# Reading a minibinder's interface with a DUF1893 protein

The starting design was a 65-residue helical minibinder that laid its second and third helices, and the loop between them, against a DUF1893 domain-containing protein from Bacillota.

Target: MDILEYGKEQLIERDLNLLVLKEDKEIVFQSNKMGILPMYEFYRLNFEEEVYVIDKFIGLGASRLLLNSKSKLMGLFTFVISKDAKELLKDNNIEVVKEREVEKILNKDKTDFCPIEKLSMENEKFDVFLEKLEEFIGKMKQK

Starting binder: NKELEEMKALLRSQGYTEEQTDNRVAEMPFMWDDEGIAPESILEILGIPSEDMLRLFEKYIEKQQ

Co-folded model of the target and the binder:
């Protein structure tokens, strides 16, 4: 069984939202936190080894974090990916293995993209995107 | 919450597994309230779109306001 298929089964069995593995199946990060929080927390570890990432949903925000991670991405699986995230990852030579693709992620009023998608689209420089994302996460009153 | 339980019951009646229903419905309030995502987009991301699901979720949201 390849590492991504193994990781997919482990994500389900362990009831996780993000799982990060090394090639020997060692778990270096796991989380069942919701939304952008698992990928953000993995990014903050500054983990510098080769990894395989298994996720439930990847939008532009998660894609930006992953592309700027210190980890070397050897494989990526997600159950769901946004169209824009798939295109961003492809433009950066990452071919995601996925089950479903969604077109747009809208904000509450359906007038624009959701807040995290907008932050990614509006802020070409990663450092600016990251600063604004951290402000957004701070407003969630994360403990 | 009655609406969240009704959504779970609806998904189970449509052949979704218990795990699929419970985990997905549990995420919906966070996606709406904390990440600011539209109900339709939430259902699409979670793979559970339908008019009945949308109506129940919108009713849940109205009760929170």
């Amino acid at each position: 069984m390849d590492i991504l298929e193994y990781g997919k089964e482990q994500l389900i069995e362990r009831d996780l939202n993000l799982l990060v593995l090394k090639e020997d199946k060692e778990i270096v990060f796991q989380s069942n936190k919701m939304g952008i929080l698992p990928m953000y927390e993995f990014y903050r570890l500054n983990f510098e080894e080769e990894v395989y990432v298994i996720d439930k949903f990847i939008g532009l925000g998660a894609s930006r974090l992953l592309l700027n991670s210190k980890s070397k991405l050897m494989g990526l699986f997600t159950f769901v990916i946004s169209k824009d995230a798939k295109e961003l990852l492809k433009d950066n030579n990452i071919e995601v293995v996925k089950e479903r693709e969604v077109e747009k992620i809208l904000n509450k009023d359906k007038t624009d993209f959701c807040p995290i998608e907008k932050l990614s689209m509006e802020n070409e420089k990663f450092d600016v995107f990251l600063e604004k994302l951290e402000e957004f996460i701070g407003k969630m009153k994360q403990k | 919450n009655k609406e969240l339980e009704e959504m779970k019951a609806l998904l189970r009646s449509q052949g979704y597994t218990e795990e699929q229903t419970d985990n997905r419905v549990a995420e919906m309030p966070f996606m709406w309230d904390d990440e600011g995502i539209a109900p339709e987009s939430i259902l699409e991301i979670l793979g559970i779109p339908s008019e009945d699901m949308l109506r129940l979720f919108e009713k849940y949201i109205e009760k929170q306001q």

Binder helix 2 ran from the target's D15 to a greasy patch around its M34 and M140. The loop hydrogen-bonded to the backbone of target L106 and K108, while helix 3 rested on target F57, V102 and I105. All structures and outcomes here were computed, and none was measured at the bench.

## Helix 2, the loop and helix 3

The first design combined F30->V, E35->I, E44->L and E58->W. F30 had touched target M34 and M140, E35 had hydrogen-bonded to the target's I36 backbone, E44 had met target R100 and V102, and E58 had grazed target K110. Predicted binding was sharply reduced. No reliable pose emerged, and no single mutation could be blamed.

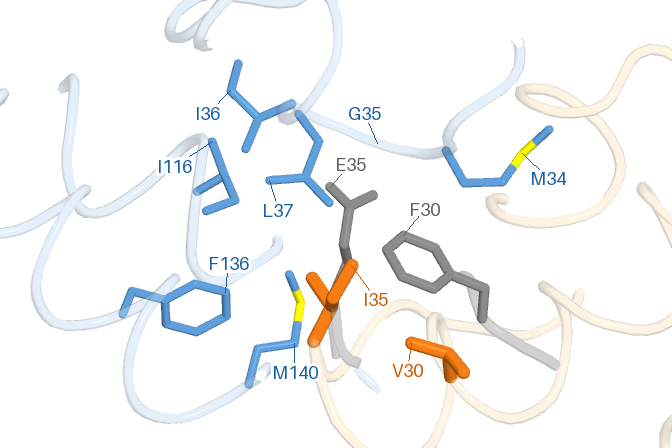
E35->I and F30->V near target M34, I36 and M140, with old side chains gray, new ones orange and target residues blue. Here and below, any dashes link polar atoms that lie close in one sampled model; a bond that most other predictions lack is treated as absent in the text.

Next came A38->S, at a loop residue bonded backbone to backbone with target L106, and D52->E, away from the interface. Predicted affinity was higher, making this the current lead. S38 kept that bond and also touched target K110, while E52 made no lasting contact. The serine was the likelier contributor, though it was not tested alone.

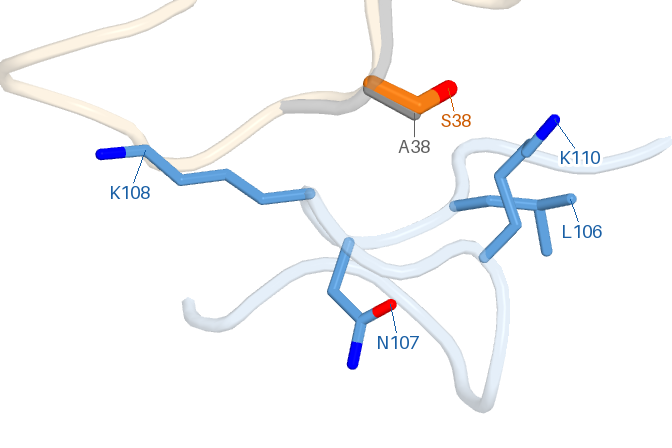
A38->S beside target L106 and K110.

S41->N changed a helix 3 residue that leaned on target I105 and hydrogen-bonded to the L106 backbone. It was predicted to strengthen binding and was carried forward. N41 kept those contacts and also bonded to the target's K104 backbone, probably because the longer amide could bridge backbone groups that serine could not.

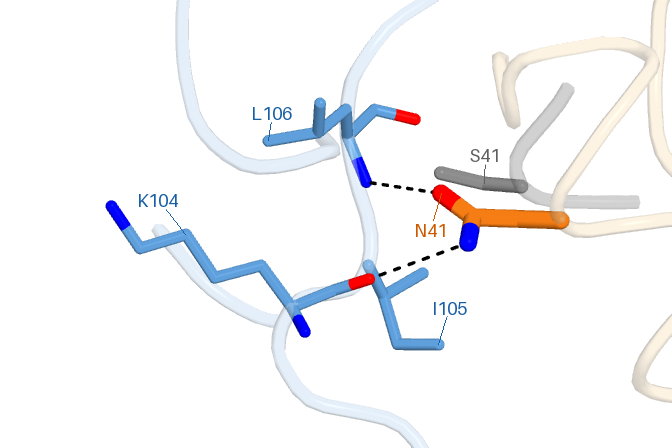
S41->N with target K104, I105 and L106.

## The end of helix 2 and its neighbours

W32->Y, D34->F, E35->F and S38->A were tried together. W32 had rested on target K108, D34 on target M140 and K141, E35 on target G35, I116 and M140, and S38 on target L106 and K110. Predicted binding was essentially unchanged, so the current lead stayed. F35 spread across target M34, G35, L37, F136 and M140, but hydrogen bonds to the target's N17, I36 and K141 disappeared, perhaps cancelling any gain.

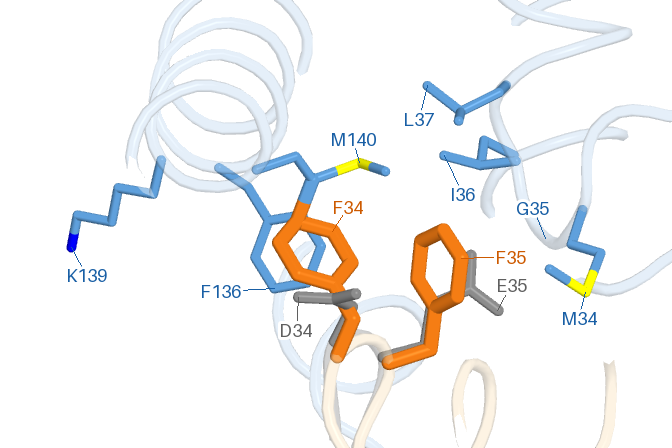
E35->F and D34->F near target L37, F136 and M140.

M31->F replaced a residue with no regular partner. Predicted affinity stayed about level, and the mutation was dropped. The ring reached target G35, apparently to little effect.

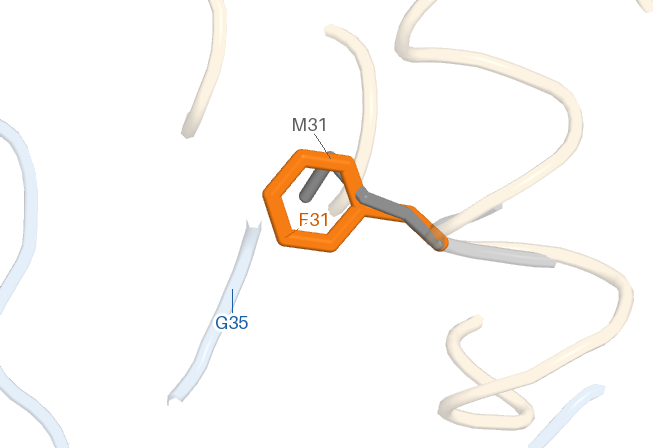
M31->F beside target G35.

N23->I removed a hydrogen bond to target D15, while D33->N altered a residue that only brushed target K108. This design was far inferior by the score and had no dependable pose. Isoleucine's inability to replace that bond may have mattered, as may the lost charge.

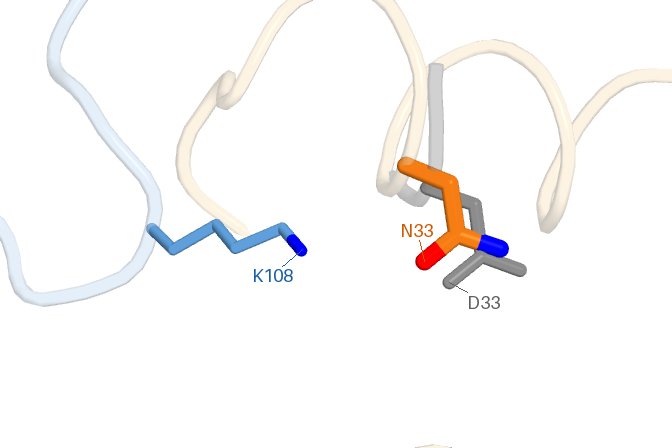
D33->N near target K108, overlaid on the earlier design's pose.

Another design carried F30->M and E35->K, both facing the target's M140 patch, plus S38->N by target L106 and E44->A by target V102. Predicted affinity was much lower, and the binder could not be placed with confidence. Lysine beside a greasy patch was one suspect among several.

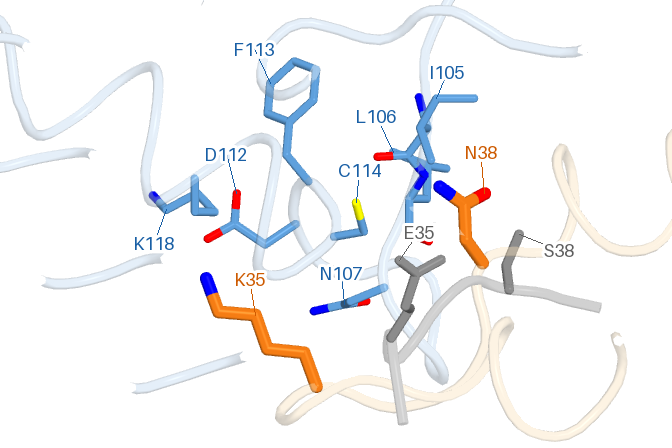
E35->K and S38->N with target L106, C114 and K118, overlaid on the earlier design's pose.

W32->Y was then tested alone, where tryptophan had lain against target K108. Predicted binding barely moved, and W32 was kept. Tyrosine made the same contact, suggesting that either ring could support the lysine's long side chain.

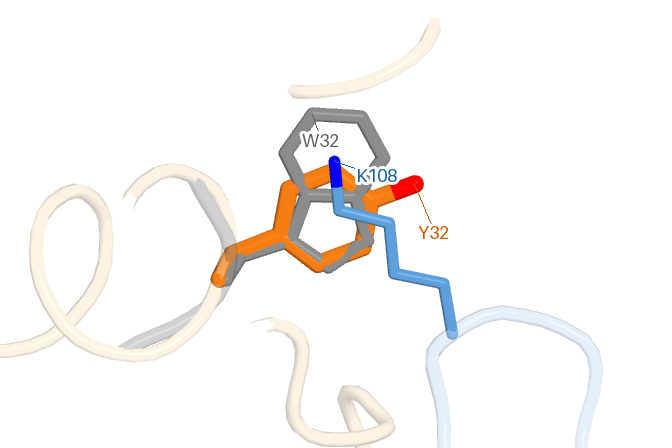
W32->Y against target K108.

## The loop, helix 3 and the hydrophobic patch

F30->M came with G36->E, I37->L and I45->Q. F30 had covered target M34, L37 and M140, G36 had bonded to the target's K108 backbone, I37 had touched target I105 and C114, and I45 target F57. The set was predicted to weaken binding greatly. The pose shifted: M30 lost its hold, the binder's L37 kept only C114, and E36 met target P115 instead of K108. Glycine may have allowed a loop shape that glutamate resisted.

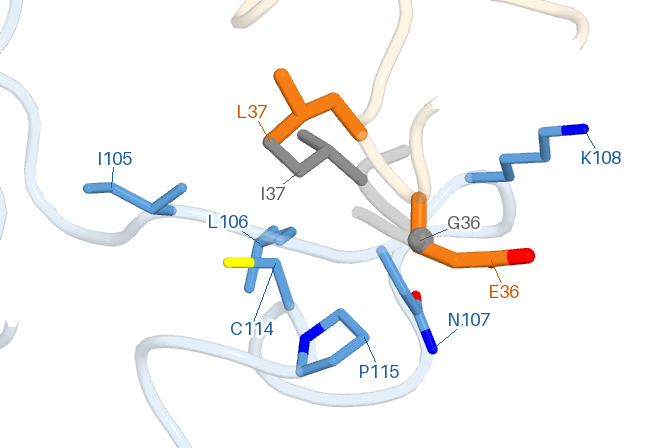
I37->L and G36->E near target K108, C114 and P115.

E44->K reversed a charge next to target V102. Predicted affinity was lower, so E44 remained. Lysine still touched V102, while distant contacts on helix 2 were both gained and lost, leaving no clear explanation.

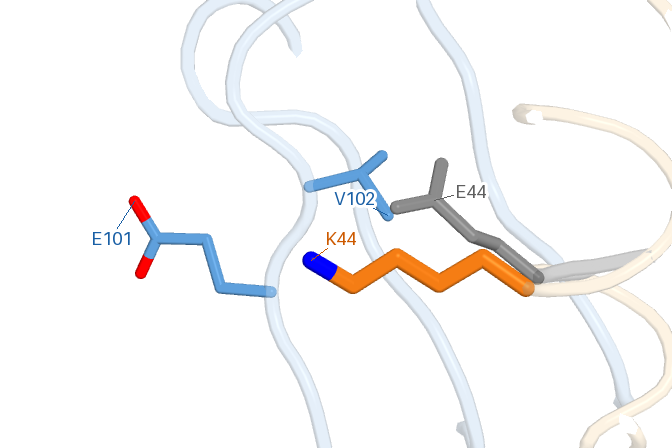
E44->K beside target E101 and V102.

D34->G and E35->Q altered residues on target M140, joined by S38->A at target L106 and I45->V at target F57. Predicted binding fell steeply, with no trustworthy pose. Glycine could have loosened helix 2, although its effect was not isolated.

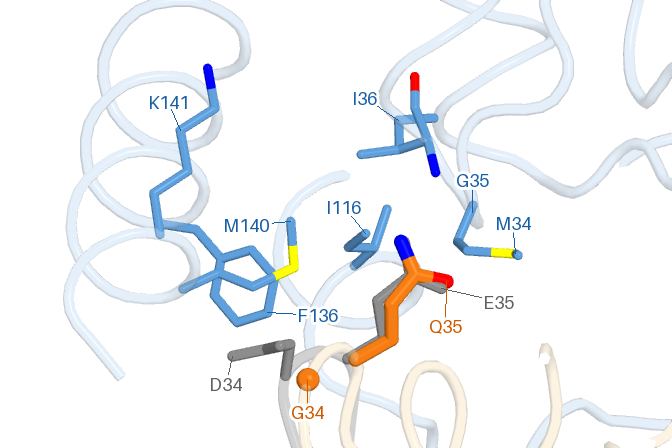
E35->Q and D34->G near target I36, M140 and K141.

## Along helix 2, from target D15 to M140

Q20->L, A26->I, D34->M and E35->F followed. Q20 had lacked a steady partner, A26 had skimmed target M34, and both acids had sat against target M140. The design was superior by the score and became the current lead. L20 touched target D15, I26 made no lasting contact, and the binder's new M34 met target M140 and K143. F35 covered target M34, G35, L37, F136 and M140. Hydrophobic side chains plausibly suited this patch better than acids, but F35 had appeared earlier without a net gain, so the credit belonged to the combination.

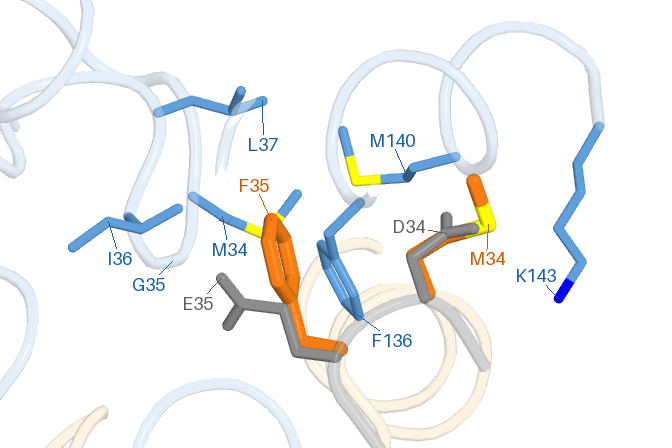
E35->F and D34->M against target M34, L37, F136 and M140.

The next design made E27->D and F35->E, both by target M34, with W32->Y at target K108 and N41->S at target K104 and L106. Predicted affinity dropped a long way. E35 regained the bond to the target's I36 backbone but left its L37, F136 and M140, and S41 lost the bond to K104. Both losses probably contributed.

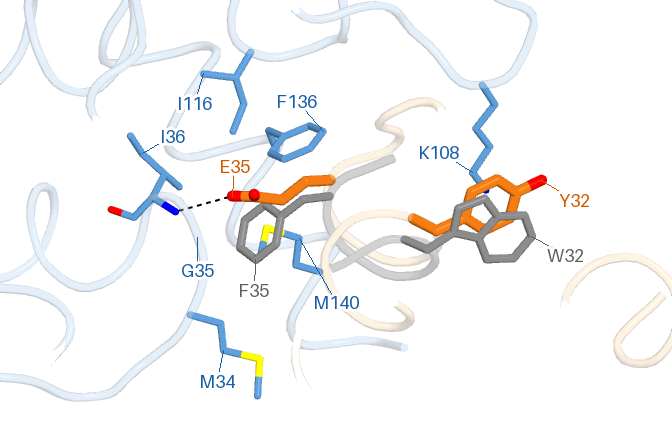
F35->E and W32->Y with target I36, K108 and M140.

M31->F returned, now that M31 touched target M34. This time predicted binding was reduced, and methionine stayed. The ring added target G35, while binder D33 lost its salt bridge to target K143. Phenylalanine may have been harder to accommodate in the remodelled interface.

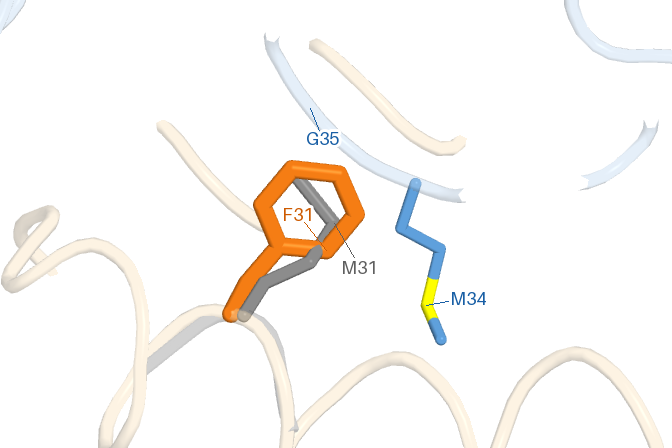
M31->F near target M34 and G35.

R24->Y, E27->R, M34->I and E44->P went in together. R24 had formed a salt bridge with target D15, E27 had touched target M34, the binder's M34 had met target M140 and K143, and E44 target V102. The result was markedly inferior by the score, with no credible pose. The lost salt bridge and a proline within helix 3 were both plausible causes.

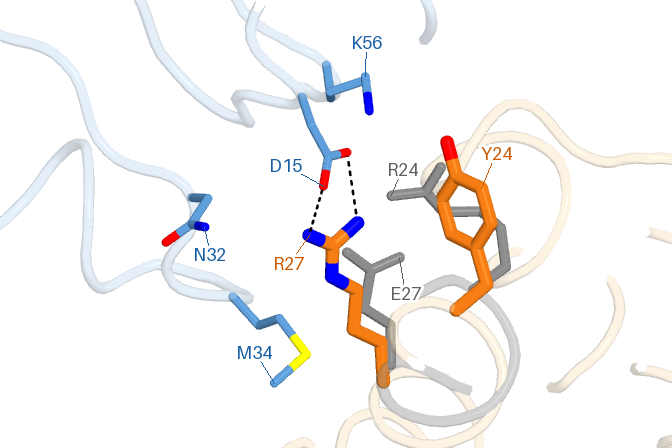
E27->R and R24->Y near target D15, M34 and K56.

I26->E changed a residue with no steady contact, and F35->E the ring lying on the hydrophobic patch. The pair was predicted to weaken binding. E26 only grazed target M34, while E35 held just target G35 and the I36 backbone. Uncovering the patch was the likeliest cost, though binder R24 also lost its salt bridge.

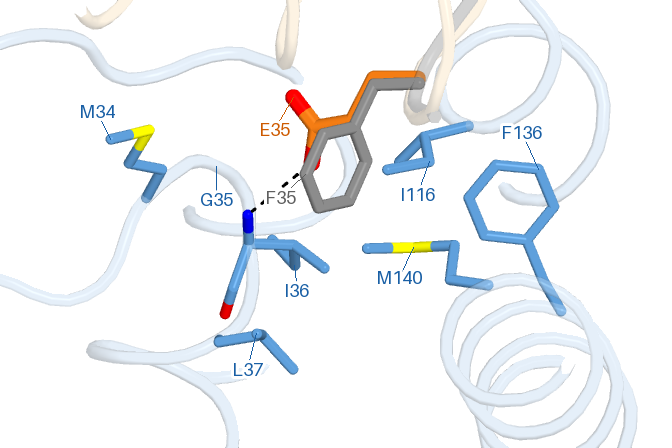
F35->E among target G35, I36, F136 and M140.

## Helix 2 and the outlying positions

M31->L, against target M34, accompanied D22->A, S50->T and K63->S, all without regular target contacts. Predicted binding was about the same, and the current lead was retained. Leucine preserved the contact with target M34. Binder D33's salt bridge to target K143 vanished here too, so losing it probably did not explain the phenylalanine result.

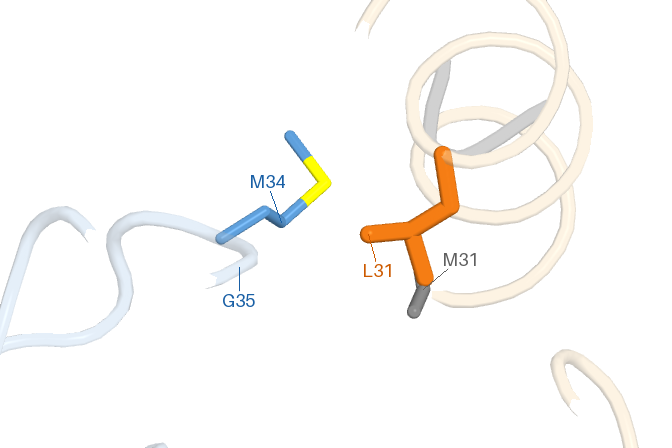
M31->L near target M34 and G35.

M31->F, again at target M34, was paired with Q64->N, off the interface. Predicted affinity was lower. F31 reached target G35 as before, and binder F35 lost touch with target L37, hinting that the rings competed for room.

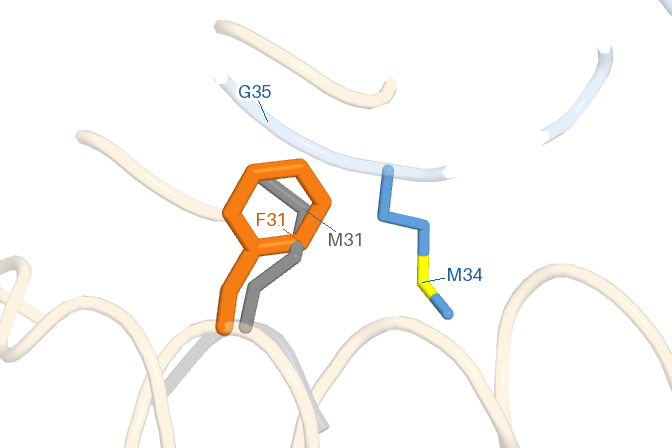
M31->F with target M34 and G35.

E27->P, D33->T, F35->E and E58->K made up another design. E27 had touched target M34, D33 had paired with target K143, F35 had covered the patch, and E58 had no steady partner. Predicted binding was greatly reduced, and no convincing pose was found. Proline may have disrupted helix 2, compounding the loss of the ring.

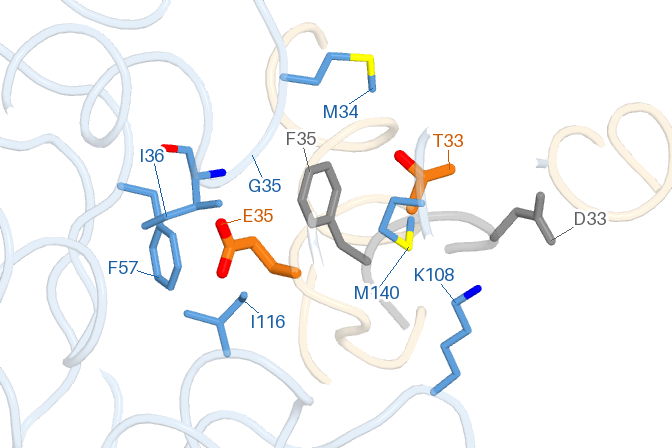
F35->E and D33->T near target I36, K108 and M140.

## What the target wants from a binder

The best design overall carried Q20->L, A26->I, D34->M, E35->F, A38->S, S41->N and D52->E. It was far superior to the start by the score, with a confidently modelled interface.

Final binder: NKELEEMKALLRSQGYTEELTDNRVIEMPFMWDMFGISPENILEILGIPSEEMLRLFEKYIEKQQ

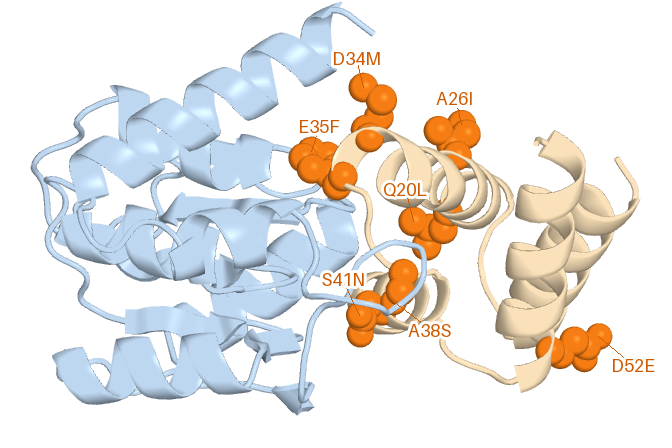
The whole final complex, target pale blue and binder pale orange, with side chains that differ from the start as orange spheres.

The predictions favor hydrophobic cover for the target's M34, L37, F136 and M140, supplied by binder F30, M34 and F35. Beside them, methionine or leucine suited binder position 31, and tryptophan or tyrosine suited position 32 against target K108.

They also favor hydrogen bonds to the target's K104–K108 backbone, from binder G36, a small residue at 38 and N41, whose benefit was the only one isolated. Binder N23 and R24 supplied polar partners for target D15, and I37 and I45 covered target C114 and F57, although these four were only changed alongside other mutations.

The predictions argue against phenylalanine at binder position 31 alongside F35, and against lysine at 44. On the weaker evidence of combined mutations, they also discourage a charged residue at 35, replacing F30 or G36, and proline in the contacting helices.